Client: The target is a BON domain-containing protein from Burkholderiaceae.

Target sequence: MMLGLACVVAIPLSAHAQSSSPVTAASVAAPGVDSKAADRALRKDVVRALTRTKGLNSTRITVRVKEGAVTLEGSVPEQAEVDLATQAAQSVSGVTSVKNTLAIFGLSGNQ

Starting binder: SNSMSEAEYFRLIRRARLIIERKLPGASDERLQFYVQKFQDTVEDNPKTTDAQVEAIVDKIIRNA

Consultant: All structures and binding outcomes here are computed predictions, untested by experiment.

Client: What does the first trial, D41Q on the binder's second helix, do?

Consultant: Predicted affinity stays about level. Asp41 forms salt bridges with target Arg40 and Arg43, whereas neutral glutamine only grazes them. New contacts, including those of binder Gln33 with target Thr59 and Ile61, may compensate. The starting design remains the incumbent.

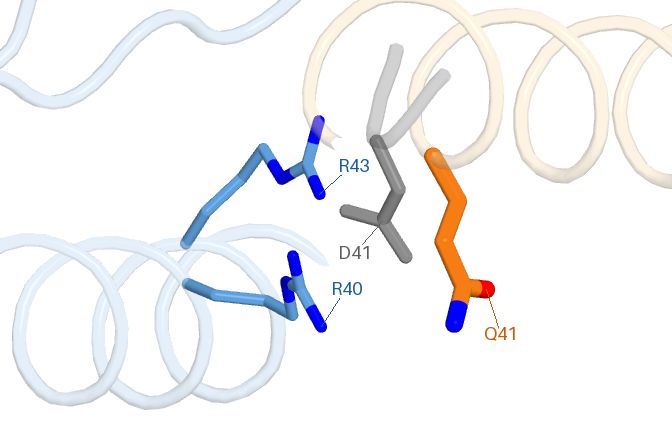
D41Q beside target Arg40 and Arg43, with the old side chain gray, the new one orange and target residues blue. Throughout, dashed lines are the polar contacts of just the one model drawn; some don't hold up in repeat predictions, and the text doesn't count them.

Client: And D45N, one turn along?

Consultant: The modelled interaction is essentially unchanged. The salt bridge to target Arg40 becomes a hydrogen bond, so a neutral polar group seems sufficient here. The edit is not kept.

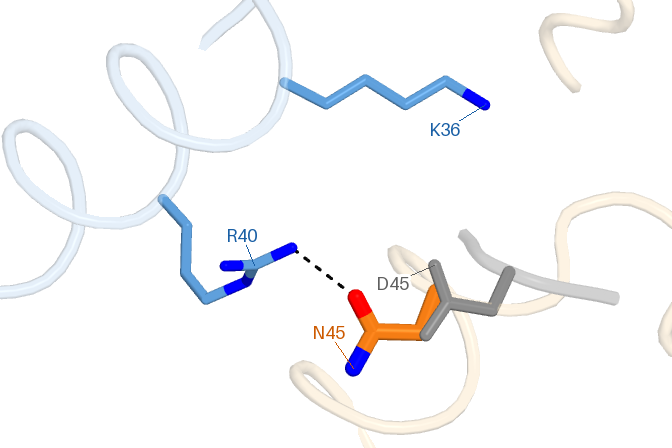
D45N with target Lys36 and Arg40.

Client: What about its neighbour, E44Q?

Consultant: It is expected neither to help nor to hurt. Glu44 pairs with target Arg40 and Arg43, while glutamine hydrogen-bonds to Arg43. The binder's remaining acids probably cover for the missing charge. Glu44 stays.

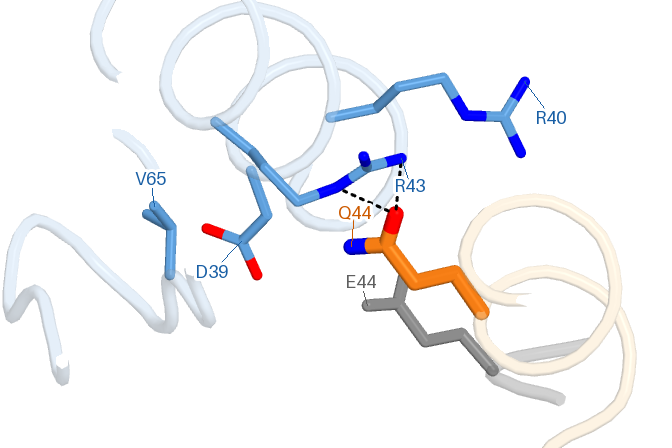
E44Q near target Asp39, Arg40, Arg43 and Val65.

Client: How does E6D/Q37N/E44M fare?

Consultant: It roughly ties the incumbent in predicted affinity and is set aside. On the first helix, Asp6 trades target Thr71 and Lys99 for a salt bridge to Arg64. The shorter Asn37 loses the hydrogen bond to target Arg43, and Met44 rests against Arg40 without charge pairing. Gains and losses may cancel.

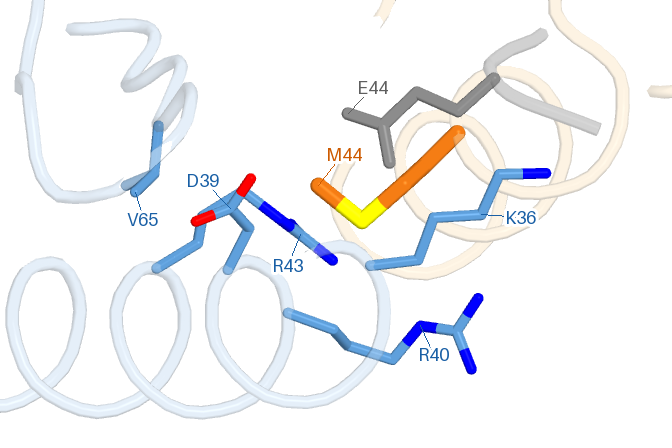
E44M among target Lys36, Asp39, Arg40, Arg43 and Val65.

Client: Does R14K, on the first helix, matter?

Consultant: Predicted binding holds steady. Lysine preserves the salt bridge to target Glu73, suggesting that either positive side chain serves. The incumbent keeps Arg14.

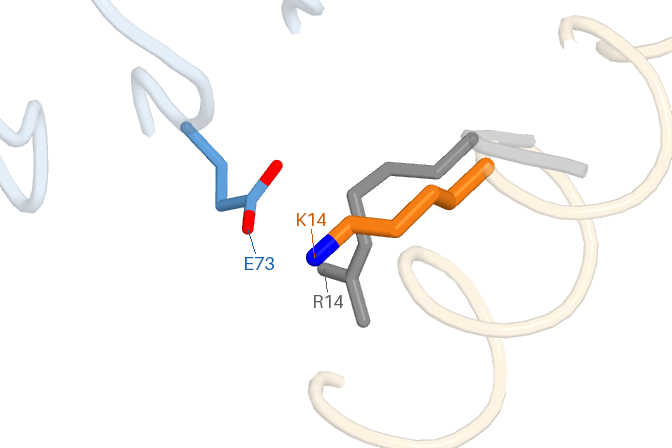
R14K opposite target Glu73.

Client: And next door, I13K?

Consultant: Predicted affinity decreases sharply, and the edit is dropped. Ile13 sits against target Thr62, but the lysine variant cannot be placed reliably on the target. A long, charged side chain probably suits this close packing poorly.

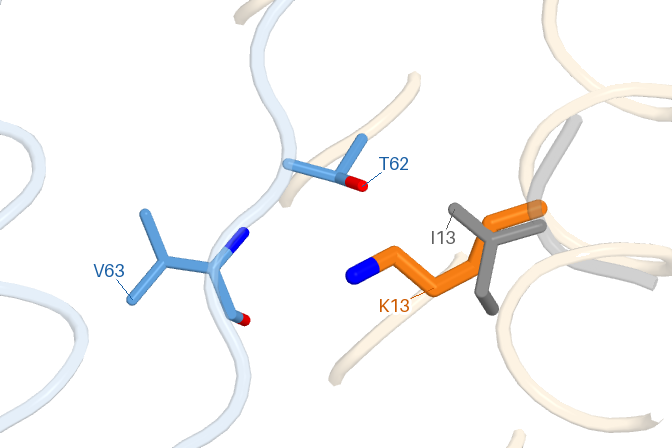
I13K with target Thr62 and Val63.

Client: What happens with Q40M on the second helix?

Consultant: It is a poorer predicted binder, so Gln40 stays. Glutamine lies against target Arg43 and hydrogen-bonds to the backbone of Val63. Methionine touches target Arg43 and Thr62 but loses that bond, which extra packing apparently cannot replace.

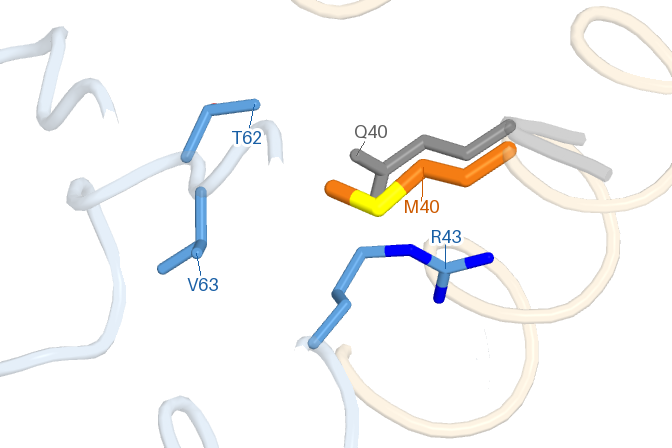
Q40M beside target Arg43, Thr62 and Val63.

Client: How about R17Q on the first helix?

Consultant: There is little change in predicted affinity. Arg17 hydrogen-bonds to target Thr62 and the backbones of Thr59 and Ile61. Glutamine retains only the Thr59 bond, so the others may add little net benefit. The incumbent stands.

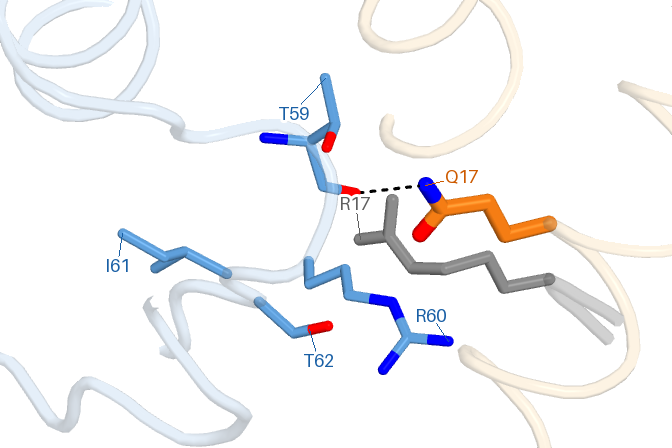
R17Q alongside target Thr59, Arg60, Ile61 and Thr62.

Client: What comes of F10Q/I13V/D29N?

Consultant: The modelled interaction gets stronger, and this becomes the incumbent. On the first helix, Phe10 covers target Thr62, Arg64, Thr71 and Glu73, while Gln10 reaches only Glu73. Val13 still meets target Thr62. On the second helix, Asn29 keeps the contact with target Thr59 and adds a hydrogen bond to Ser58. That bond may contribute, but this trial cannot separate the edits.

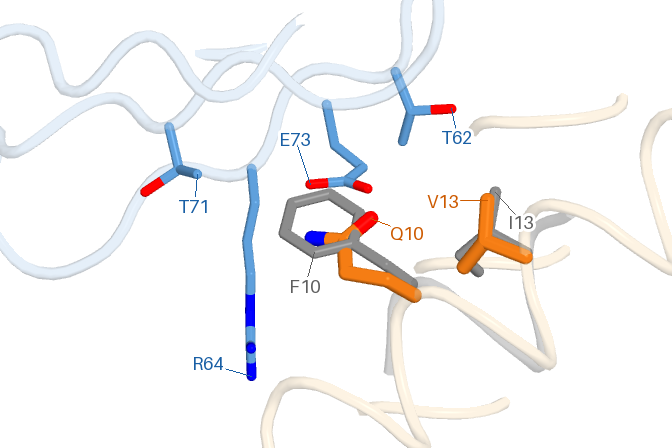
F10Q and I13V against target Thr62, Arg64, Thr71 and Glu73.

Client: What does Q33H do on the second helix?

Consultant: Predicted binding is much the same, and Gln33 stays. Both side chains contact target Val47 and bond to the Ser58 backbone. Histidine loses the bond to the target's Ile61 backbone, which appears dispensable.

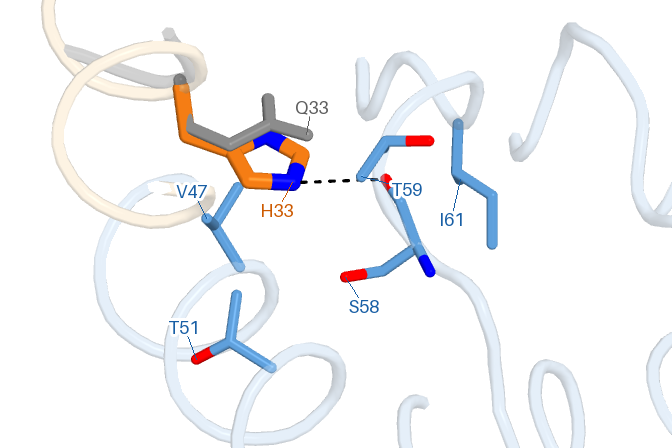
Q33H near target Val47, Ser58 and Ile61.

Client: And E21M, on the first helix?

Consultant: Predicted affinity increases, and Met21 joins the incumbent. Glu21 only brushes target Thr59, and methionine has no lasting target contact, so the contacts do not explain the gain.

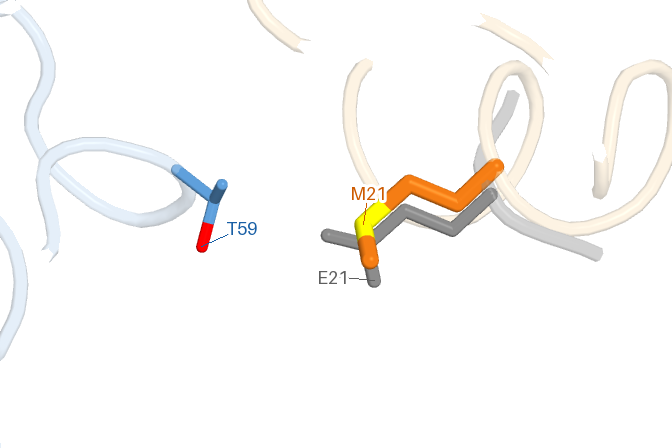
E21M with target Thr59.

Client: What about D41K?

Consultant: This is a far poorer predicted binder and is discarded. Asp41 pairs with target Arg40 and Arg43, whereas the lysine variant finds no dependable binding arrangement. Since neutral glutamine is tolerated in the starting design, repulsion from those arginines is a likelier cause than the lost salt bridges alone.

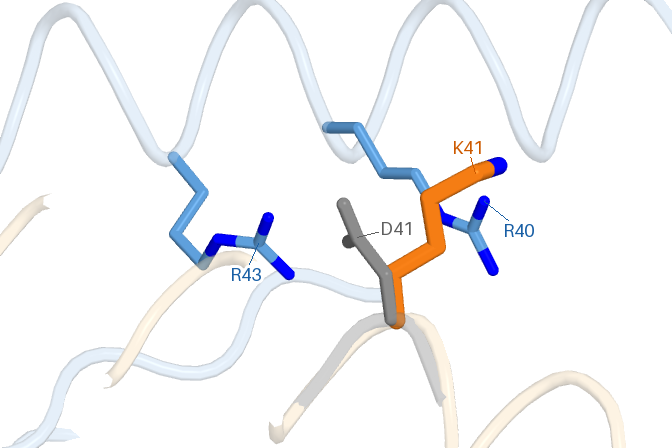
D41K laid onto the earlier design's pose, beside target Arg40 and Arg43.

Client: Does E30W change anything?

Consultant: The modelled interaction is about as strong as before. Neither glutamate nor tryptophan at this second-helix position engages the target consistently, so the added bulk seems to have nothing to grip. Glu30 remains.

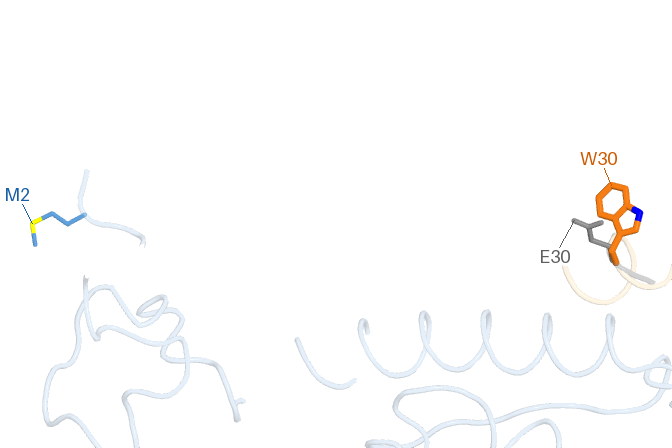
E30W with target Met2.

Client: How does Q40V compare?

Consultant: It is expected to hurt badly and is not kept. Valine still touches target Arg43 but, like methionine, loses the Val63 backbone bond. Its short, branched side chain is also less favourable in a helix, which may add to the cost.

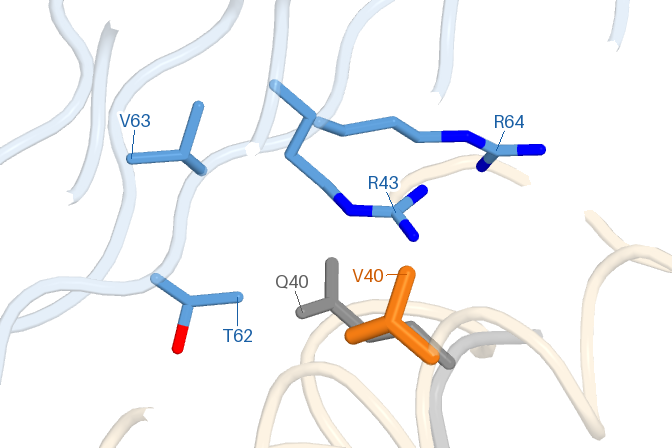
Q40V near target Arg43, Thr62, Val63 and Arg64.

Client: And Q37F, a turn earlier?

Consultant: The modelled interaction gets weaker, so Gln37 stays. Both residues lie against the target helix at Arg43, Lys44 and Val47, but phenylalanine gives up the hydrogen bond to Arg43. Binder Gln33, Gln40 and Asp41 also lose contacts, suggesting that the ring disturbs its neighbours.

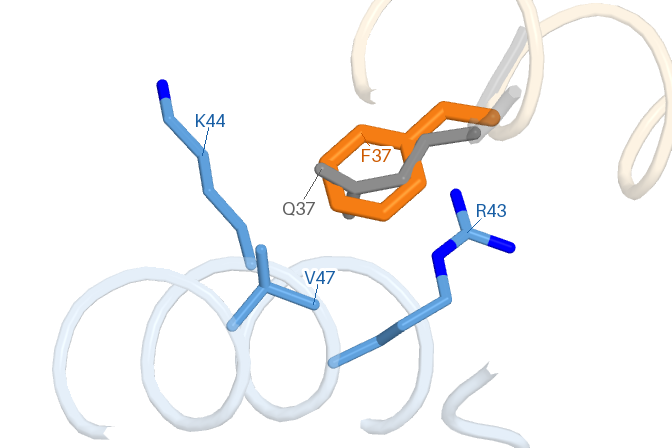
Q37F against target Arg43, Lys44 and Val47.

Client: What about Q10F, restoring the original residue?

Consultant: It gives a better predicted binder and the new incumbent. Where glutamine meets only target Glu73, the ring spreads across strand residues Thr62, Arg64, Thr71 and Glu73, probably covering their nonpolar portions. Binder Glu6 also switches its salt bridge from target Arg64 to Lys99. The earlier combined gain therefore likely comes from I13V, D29N or both.

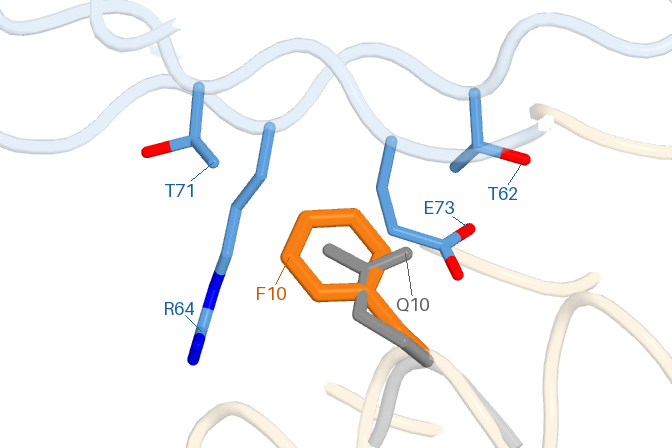
Q10F over target Thr62, Arg64, Thr71 and Glu73.

Client: Where does N29H lead?

Consultant: Predicted affinity decreases, and Asn29 is retained. Histidine keeps the hydrogen bond to target Ser58, adds one to Thr51 and leans on Thr59. These richer contacts do not account for the decline.

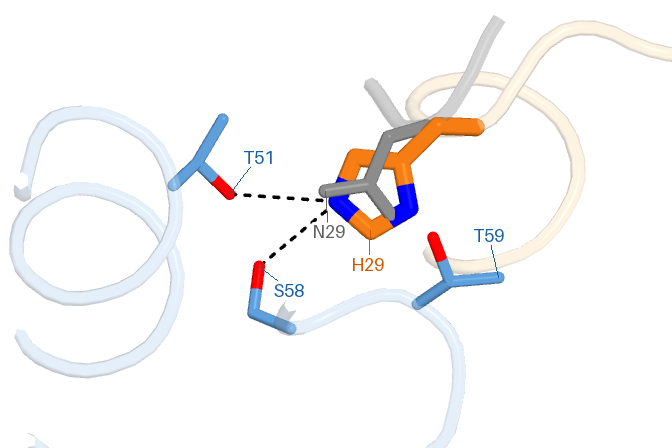
N29H among target Thr51, Ser58 and Thr59.

Client: And S3H/Q33H/Q37M?

Consultant: Predicted affinity hardly moves, so the incumbent stands. Binder position 3, in a loop, has no persistent target contact either way. His33 keeps glutamine's contacts and engages target Ser58 further. Met37 still meets target Arg43 and Val47 but loses the Lys44 contact and the Arg43 hydrogen bond. The effects may offset, or flexible methionine may fit where phenylalanine does not.

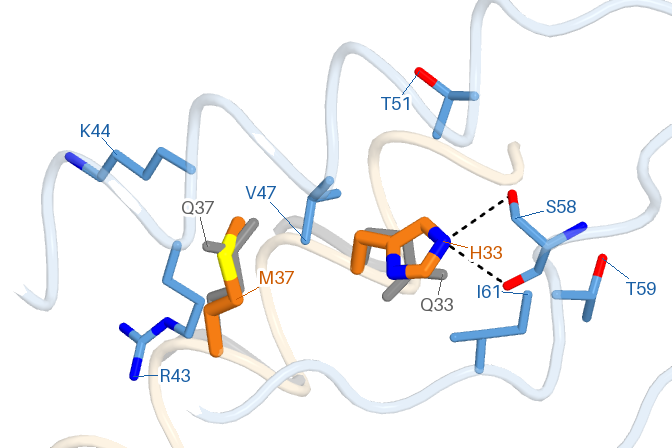
Q33H and Q37M near target Arg43, Lys44, Val47 and Ser58.

Client: Which design is best overall?

Consultant: The one carrying I13V/E21M/D29N, a far better predicted binder than the start, with a confidently modelled interface.

Final binder: SNSMSEAEYFRLVRRARLIIMRKLPGASNERLQFYVQKFQDTVEDNPKTTDAQVEAIVDKIIRNA

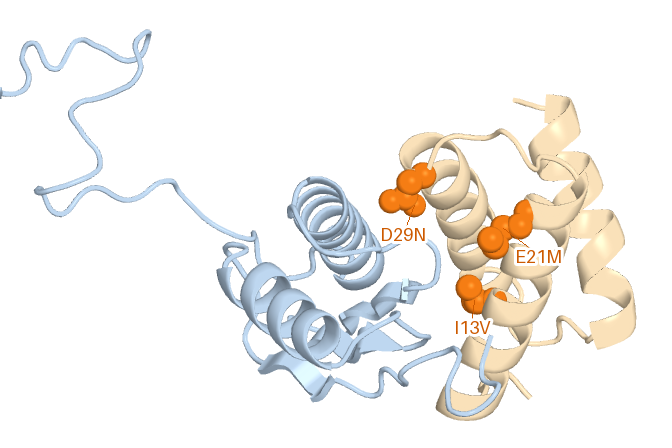
The final complex, with the target pale blue, the binder pale orange and the I13V/E21M/D29N side chains as orange spheres.

Client: So what does this target want from a binder?

Consultant: On the binder's first helix, the predictions favor hydrophobic packing against the target's strands: aromatic Phe10, with a compact nonpolar residue such as Val13 against target Thr62. Beside them, either arginine or lysine at binder position 14 pairs with target Glu73. Met21 is also favored, for unclear reasons.

On the second helix, they favor amides: Gln40 bonding to the target's Val63 backbone, Gln37 to target Arg43 and Asn29 to target Ser58. The binder's Asp41, Glu44 and Asp45 face the target's positive patch around Arg40 and Arg43, and each can be neutralized singly at little predicted cost.

The predictions argue most strongly against lysine at binder positions 13 or 41 and valine at 40, and also against methionine at 40, phenylalanine at 37 and histidine at 29.